Scientist: The target is the HD domain-containing protein from Dictyobacter kobayashii, and the binder is a nanobody. Each chain is numbered sequentially.
Target sequence: MPPLSTADYNEVKSWLPAQAYALFRTMTVADQQHSLRVCRGLQERGCREPDMLAAALLHDVGKAEGRVPFWTRPTIVLGKRLTPALLQSSVLPPEQIEGSQCARWRRSLSYAWYHAEVGALLAAAAGLSERSVLYIRTHHQPHGPAAELHQVDEVS
Starting nanobody sequence: QVQLVESGGGSVQAGGSLRLSCAASGYTFSEGVMAWFRQAPGKGDERVAVIAAGFGYANYADSVKGRFTISQDNAKNTVYLQMNSLKPEDTALYYCASEDVDEDDANFYNWGQGTQVTVSS

Predicted complex (target, then binder):
């Protein structure tokens, strides 16, 4: 994947506090490029809300550990659109994931929800607003507080 | 002026370990971004490890995940790369880079000259 240009990184810095920008730089180049596309996609739809744009740039920062298998993202997205309550009931709390005898599919689903929570905690520590943190925590929810972010993330 | 000096490279048999060091002057690691890159013969640069020093939060390339560990010692203003279970494909020039996240120019990485790592089979 080609790296972001100087202009691309300056654009990212314009939306993020310094420590949040540091977190952005820890993401893979592919994730950086994806997150910038989501940020730009929101702007193309008329979104000017700084908290949503900052959230777009960091929404995937919590997946760096590789504990979220690639296939779980479509399952979470589809489940939230069709049966959100069922999806939430299937997710284990972070402290129970590694010590449980749960099915592999439930473990993978739980890590995807954990990934959003880890990202939200990192974003909060990096100085993002409570609204940005909420957007990151809920970005998998098709009709939640971050619904517009979710929609753009789905097509980016 | 920011200056980065790498050390710890050398030759090692496959399966061995090395620890690289990157000492900085003119820049304080505790609030910036530090990364280790490598350039293998005939290949482009690969970012193998990165750390957001303010958080101690690190990320790794898939090719080295589980084998390499980036860490920092703020008292010595130094970043390390512990490389375990080395493979011949890890042979490369390893260099560190830093970015001061408070600078206006986001693409200004300060670069060291590098240290050679050679892994024989």
Every structure and every effect on binding discussed here is computed by a prediction model, not measured.

Scientist: Start with I51L/F55R/D102A/Y109N. In the working design, the binder's Phe55 sits against the target's Gln19, Leu23, Ala125 and Ala126, and Tyr109 lies against Arg25. Ile51 and Asp102 only graze Thr26 and Ala18. How would you characterise the effect on binding?

Colleague: Predicted binding suffers badly, and the working design stays as it was. The model finds no reliable placement for this variant, so its new contacts can't be read. One likely problem is Arg55, which brings a charge to a mostly greasy patch, but four mutations changed together and none can be singled out.

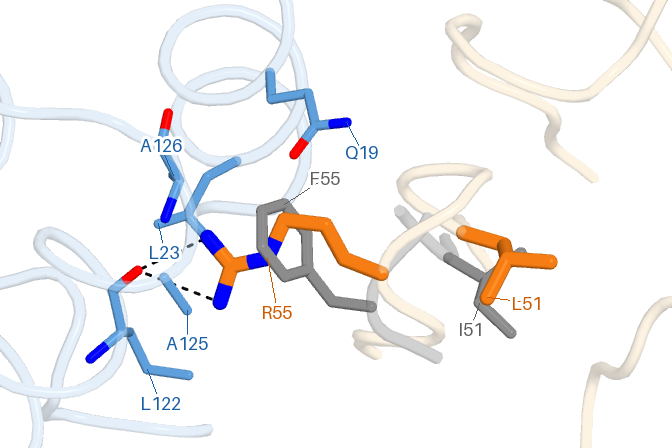
F55R and I51L near target residues Gln19, Leu23, Leu122, Ala125 and Ala126, with the old side chains gray, the new ones orange and the target blue. Dashes in these pictures mark polar contacts in a single prediction; a bond that most other predictions lack is treated as absent in the text.

Scientist: Next is F55H/A106P. Phe55 has the contacts I just listed. Ala106 rests against the target's Tyr9 and Asn10, and its backbone hydrogen-bonds to Asn10. Claim: this variant and the working design bind about equally. True or false?

Colleague: False; the variant is predicted to bind much worse. His55 gains a side-chain hydrogen bond to the backbone of Gln19 and keeps both alanines, but loses Leu23. Pro106 makes only glancing contact with Asn10, Tyr21 and Arg25. Nearby, Glu99 loses its hydrogen bond and packing with Tyr21, and Val101 loses Ala18, while Asn107 gains Tyr9. Histidine is smaller and more polar than phenylalanine, which may suit the greasy patch less, though the proline could equally be to blame.

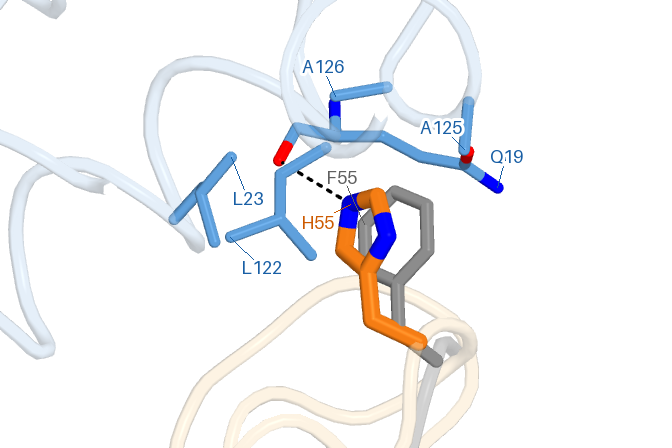
F55H beside target residues Gln19, Leu23, Leu122, Ala125 and Ala126.

Scientist: Now E99Y/V101G. Glu99 forms a salt bridge with the target's Arg25 and both hydrogen-bonds to and packs against Tyr21. Val101 nestles among Ala18, Tyr21 and Ala22, with a backbone hydrogen bond to Lys13. Is this variant an improvement?

Colleague: No, a large regression in predicted binding. The pose is too uncertain to yield new contacts. The variant gives up a negative charge facing Arg25 and a greasy side chain at 101, and either loss could plausibly hurt.

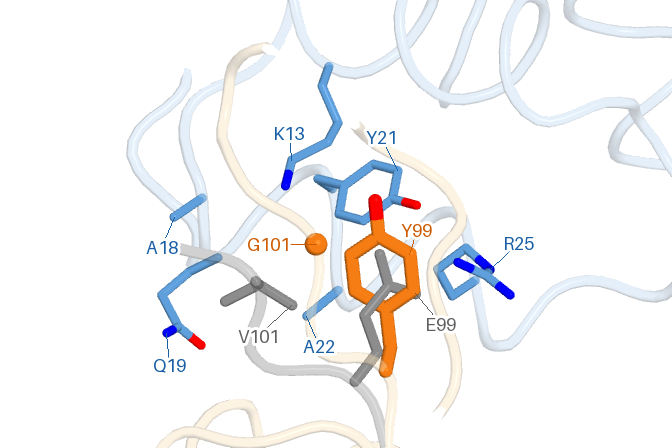
E99Y and V101G, laid onto the earlier design's pose, near target residues Lys13, Ala18, Tyr21, Ala22 and Arg25.

Scientist: Consider A52G/G54N/Y57N/D104Y. Ala52 sits on the target's Ala22. Tyr57 packs against Leu23, Thr26, Ala64 and Leu122, and its side chain hydrogen-bonds to the backbone of Val61. Gly54 lightly meets Gln19, and Asp104 lightly meets Asn10 and Lys13. What is the effect?

Colleague: Binding is expected to suffer severely. Again the model can't settle on a pose. Asn57 is smaller than tyrosine and has no aromatic ring, so it probably fills that site poorly, but the other three mutations may contribute.

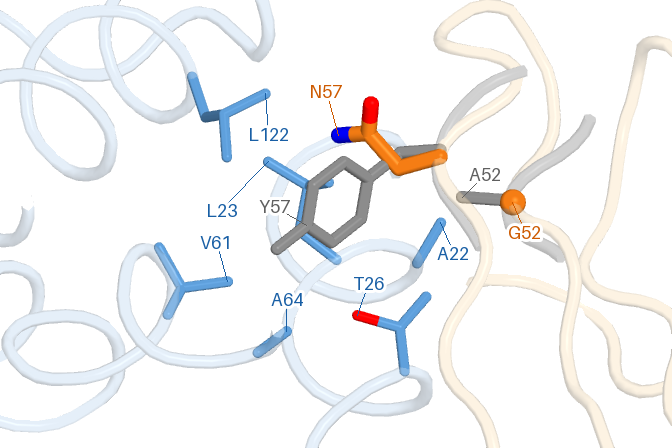
A52G and Y57N, laid onto the earlier design's pose, near target residues Ala22, Leu23, Thr26, Val61, Ala64 and Leu122.

Scientist: G54A/Y57H changes two of the same positions, with the same starting contacts. Claim: it binds about as well as the working design. True or false?

Colleague: False; it is predicted to bind better, so both mutations enter the working design. His57 still packs against Leu23, Thr26 and Leu122, but gives up Ala64 and the hydrogen bond to Val61. Ala54 still only brushes Gln19. On paper that is a net loss of contacts, so they don't explain the gain.

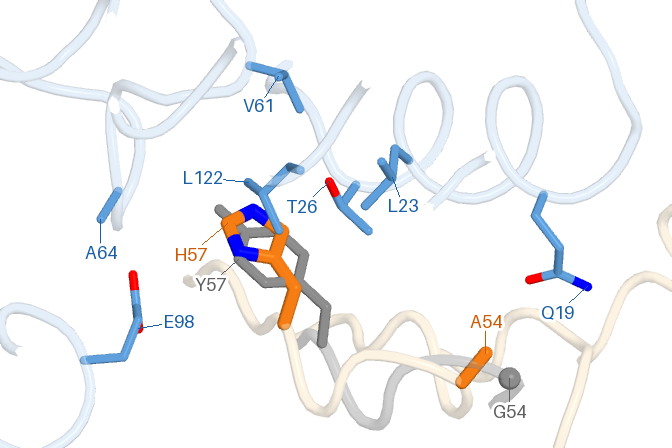
G54A and Y57H near target residues Gln19, Leu23, Thr26, Val61, Ala64 and Leu122.

Scientist: From that new working design, take D102E/D105E. Asp102 lightly touches the target's Ala18, and Asp105 lightly touches Asn10 and Lys13. Does this improve binding?

Colleague: Yes, an improvement by prediction, and both glutamates are carried forward. Glu102 now reaches Gln19 as well as Ala18, still lightly, and Glu105 keeps its neighbours. The longer side chains may help by extending the reach without changing the charge, though the contacts shift very little.

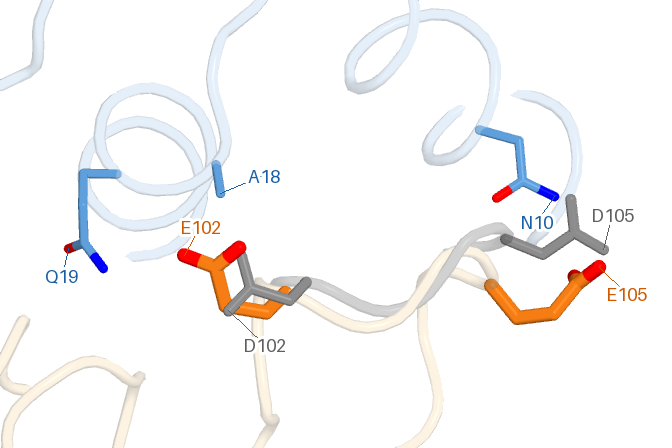
D102E and D105E near target residues Asn10, Ala18 and Gln19.

Scientist: Next, S30E/A106P. Ser30 has no steady contact with the target. Ala106 now packs against Tyr9 and keeps its backbone hydrogen bond to Asn10. What happens?

Colleague: Predicted binding suffers, and the working design stands. Pro106 packs against Thr6 and Tyr9, and its backbone hydrogen-bonds to Tyr21 and Arg25 instead of Asn10. Glu30 still touches nothing steadily. Those contacts look respectable, so they don't account for the drop.

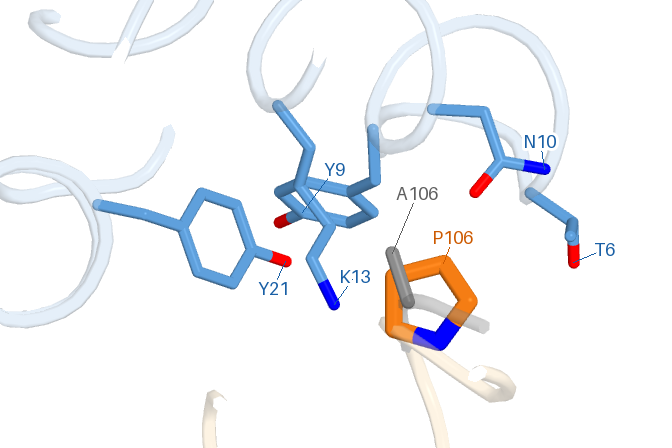
A106P near target residues Thr6, Tyr9, Asn10, Lys13 and Tyr21.

Scientist: Then V33D/A52S. Val33 packs against the target's Ala22 and Arg25, and Ala52 against Ala22. Claim: the variant and the working design bind equally well. True or false?

Colleague: False; the variant is predicted to bind far worse. No trustworthy pose emerges. Both mutations put more polar groups beside Ala22, and burying a charged aspartate there is probably costly. The two effects can't be separated.

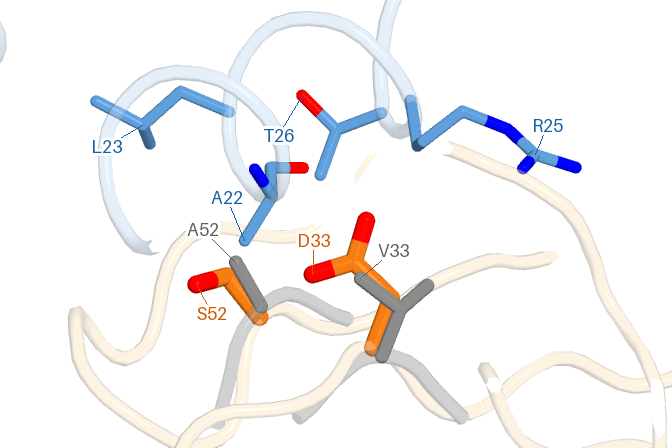
V33D and A52S, laid onto the earlier design's pose, near target residues Ala22, Leu23, Arg25 and Thr26.

Scientist: What about V33P/N59Q/D104E/Y109L? Val33 is as before. Asn59's side chain hydrogen-bonds to the backbone of Thr26 and packs against Ala64. Asp104 skims Asn10 and Lys13, and Tyr109 now only skims Arg25. Is it an improvement?

Colleague: No, a large predicted regression, with the placement left unresolved. Gln59 is longer than asparagine and may not fit the same spot, but with four mutations that remains a guess.

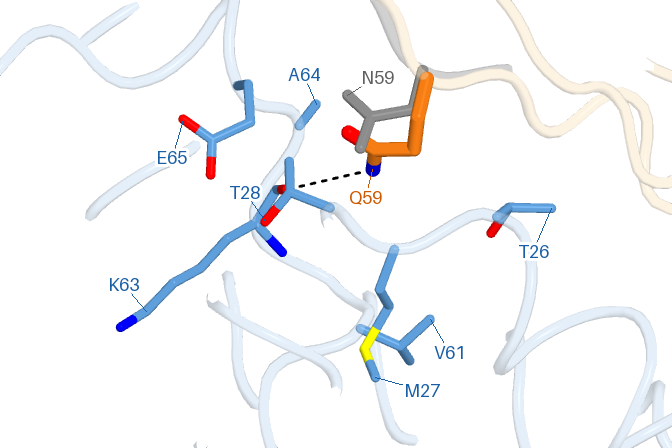
N59Q near target residues Thr26, Met27, Thr28, Val61, Ala64 and Glu65.

Scientist: G56S/D104E repeats one of those. Gly56 has no steady contact, and Asp104 still only skims Asn10 and Lys13. How does binding respond?

Colleague: Binding is predicted to be essentially unaltered, so the working design is kept. Ser56 still touches nothing steadily, and Glu104 keeps the same light contacts. Elsewhere, His57 loses a hydrogen bond to Glu65. Position 104 keeps its charge and 56 lies off the interface, which probably explains the small effect.

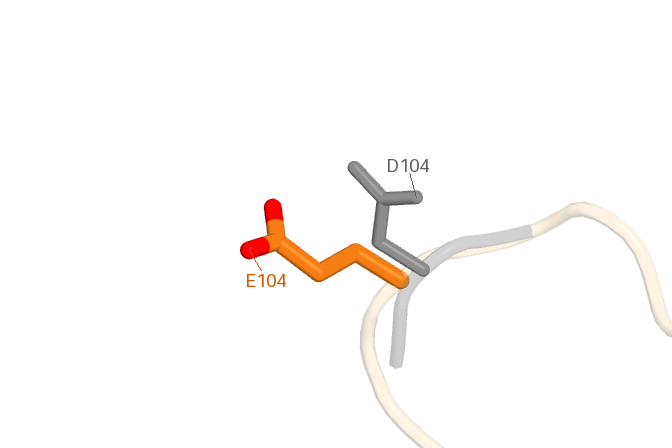
D104E, with no target residue close enough to be drawn.

Scientist: Now V50L/N59V. Val50 packs against the target's Thr26, and Asn59 has the contacts I described. Claim: binding is about equal to the working design's. True or false?

Colleague: False; it is modelled as much worse. Leu50 reaches Arg25 as well as Thr26. Val59 touches Thr26 but loses Ala64 and the hydrogen bond. Arg47 also loses its side-chain hydrogen bonds to the backbone of Arg25, Thr26 and Met27, and ends up near Arg25, a like charge. New hydrogen bonds from Glu105 to Asn10 and Asn107 to Thr6 don't make up for this. Valine's side chain can't hydrogen-bond, which probably matters, but Leu50 may share the blame.

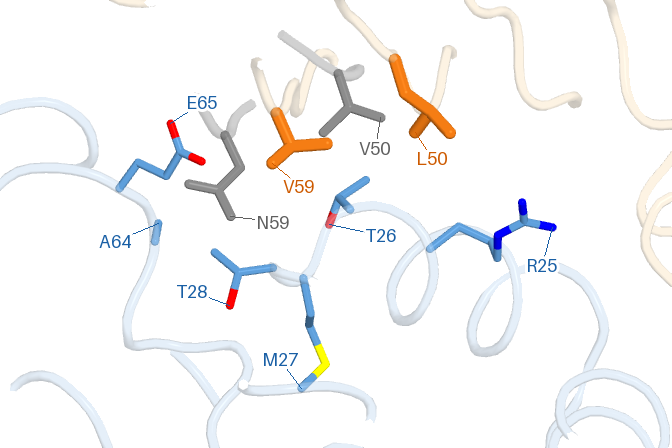
V50L and N59V near target residues Arg25, Thr26, Met27, Thr28, Ala64 and Glu65.

Scientist: Try A52S/E102D/E105S/Y109E. Ala52 packs against Ala22. Glu102 grazes Ala18 and Gln19, Glu105 grazes Asn10 and Lys13, and Tyr109 grazes Arg25. Any improvement?

Colleague: No, predicted binding drops sharply, and the pose is again unreliable. Ser105 gives up a negative charge near Lys13, one plausible cost among four mutations.

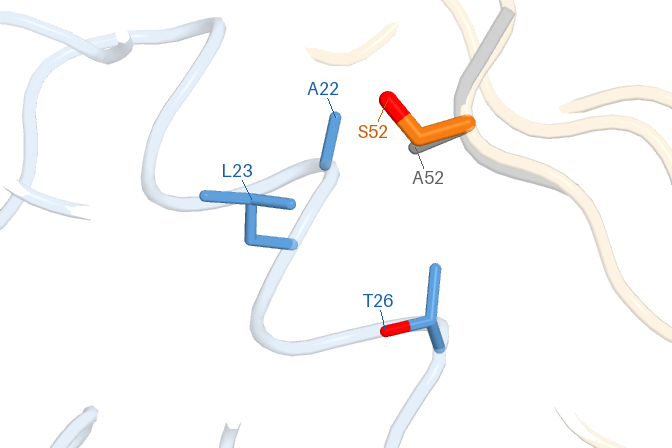
A52S, laid onto the earlier design's pose, near target residues Ala22, Leu23 and Thr26.

Scientist: Next is A58R/E99Y/E103R/Y109E. Ala58 brushes the target's Ala64. Glu99 keeps its salt bridge to Arg25 and its hold on Tyr21, Glu103's backbone hydrogen-bonds to Lys13, and Tyr109 brushes Arg25. What is the effect?

Colleague: Binding is predicted to suffer. Arg58 gains a salt bridge with Glu65, and Arg103 keeps its backbone hydrogen bond. Tyr99 still packs against Tyr21 but loses the hydrogen bond and salt bridge, and Glu109 has no steady contact. Val101 also loses its backbone hydrogen bond to Lys13 and its packing on Tyr21. His57 swaps a hydrogen bond to Glu65 for packing on Ala64, and Ala106 gains backbone hydrogen bonds to Tyr21 and Arg25. Losing the charge opposite Arg25 may outweigh the gains.

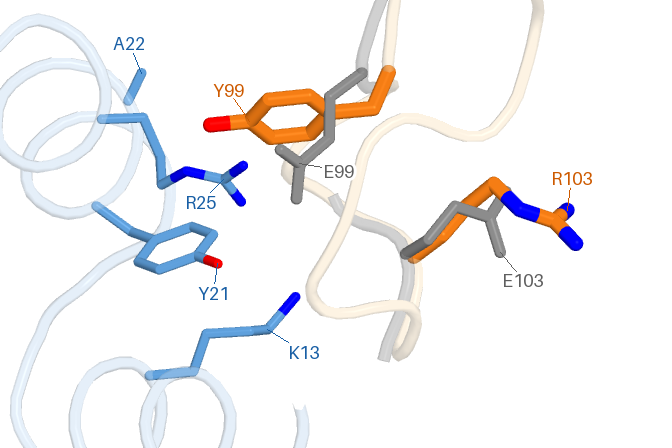
E99Y and E103R near target residues Lys13, Tyr21, Ala22 and Arg25.

Scientist: Then I51H/A58I/E105T/Y109F. All four old residues touch the target only lightly: Ile51 at Thr26, Ala58 at Ala64, Glu105 at Asn10 and Lys13, Tyr109 at Arg25. Claim: binding stays about equal. True or false?

Colleague: False; much worse binding is predicted, with no dependable pose to inspect. Thr105 removes the negative charge near Lys13, which may contribute, but nothing isolates it.

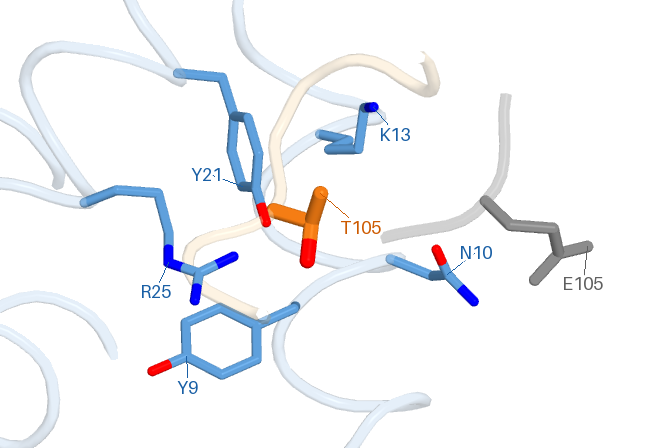
E105T, laid onto the earlier design's pose, near target residues Tyr9, Asn10, Lys13, Tyr21 and Arg25.

Scientist: A53I/E103R/A106P/N107G brings the proline back. Ala53 has no steady contact, and Glu103's backbone bonds to Lys13. Ala106 packs against Tyr9 with a backbone hydrogen bond to Asn10, and Asn107 grazes Arg25. Is it an improvement?

Colleague: Yes, binding is predicted to improve, and all four mutations join the working design. Pro106 packs against Thr6, Tyr9 and Asn10, though its backbone hydrogen bond goes. Arg103 keeps the one to Lys13, Gly107 grazes Tyr21 and Arg25, and Ile53 still touches nothing steadily. The proline's wider nonpolar contact may help, but it also appeared in two weaker variants, so its value seems to depend on its company.

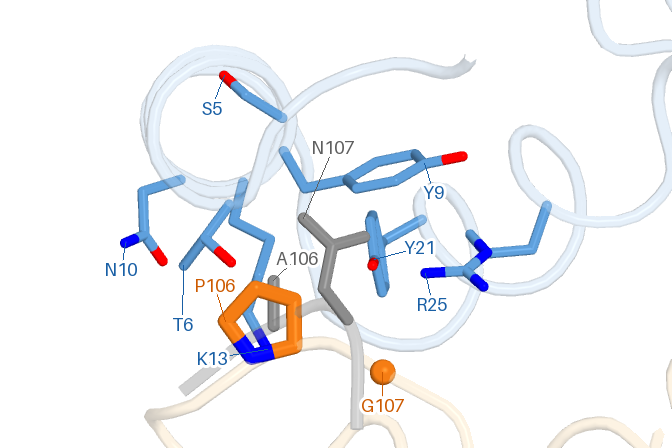
A106P and N107G near target residues Thr6, Tyr9, Asn10, Tyr21 and Arg25.

Scientist: Now E31Y/V33I/F55V/F108I. Glu31 lightly meets Gln19, Val33 packs against Ala22, and Phe108 lightly meets Arg25. Phe55 still covers Gln19, Leu23, Ala125 and Ala126. What does this do?

Colleague: Binding is predicted to be about the same, so the working design stays. Val55 keeps only Ala126, while Ile33 touches Arg25 as well as Ala22. Tyr31 still brushes Gln19, and Ile108 brushes Thr6. Ala54 gains Gln19, Asn59 gains Thr26 and Glu105 gains Thr6, but Arg103 loses its backbone hydrogen bond and Pro106 loses Thr6. Gains and losses may simply offset.

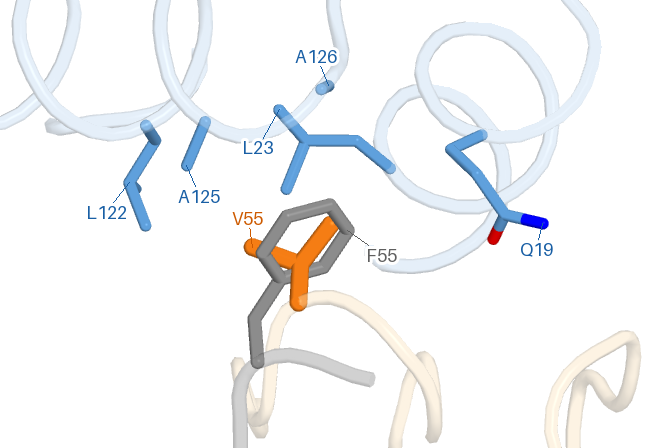
F55V near target residues Gln19, Leu23, Leu122, Ala125 and Ala126.

Scientist: So which design finishes best?

Colleague: The one that took in A53I/E103R/A106P/N107G, on top of G54A/Y57H and D102E/D105E. It is predicted to bind far better than the starting nanobody.
Final nanobody sequence: QVQLVESGGGSVQAGGSLRLSCAASGYTFSEGVMAWFRQAPGKGDERVAVIAIAFGHANYADSVKGRFTISQDNAKNTVYLQMNSLKPEDTALYYCASEDVERDEPGFYNWGQGTQVTVSS

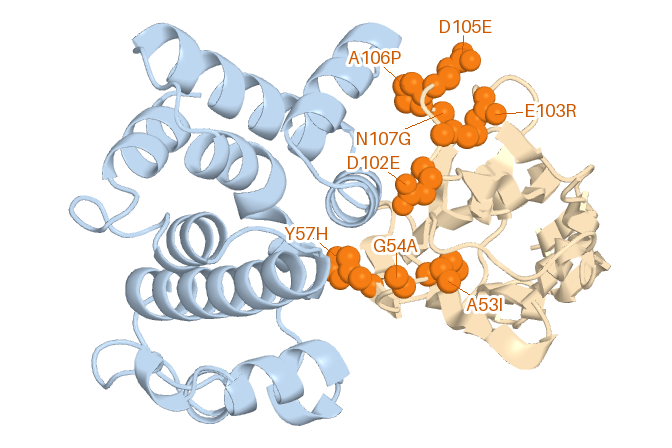
The whole final complex, with the target pale blue, the binder pale orange and the side chains that differ from the start shown as orange spheres.

Scientist: What does this target want from a binder?

Colleague: The predictions favor a greasy centre ringed by polar anchors. At 33 and 52, small or medium nonpolar side chains suit Ala22; variants with Asp or Pro at 33, or Gly or Ser at 52, all fare much worse, though always with other mutations. Phe55 covers the patch around Leu23, Ala125 and Ala126. Arg and His there accompany large losses, while Val is tolerated in one combination. At 57, an aromatic ring fits, with His favored alongside Ala54.

Keep Glu99 opposite Arg25 and Tyr21, since both variants with Tyr there lose ground. Keep Val101 in its pocket, and keep Arg47 and Asn59, whose side chains hold the target's backbone around Thr26. Near Lys13, glutamate at 105 looks better than Ser or Thr. Pro106 can work, but only in the right company.

Above all, avoid putting charge against the greasy patch or removing it opposite Arg25. Most of these mutations were tried in groups, so treat each single-position lesson as a lead, not a proof.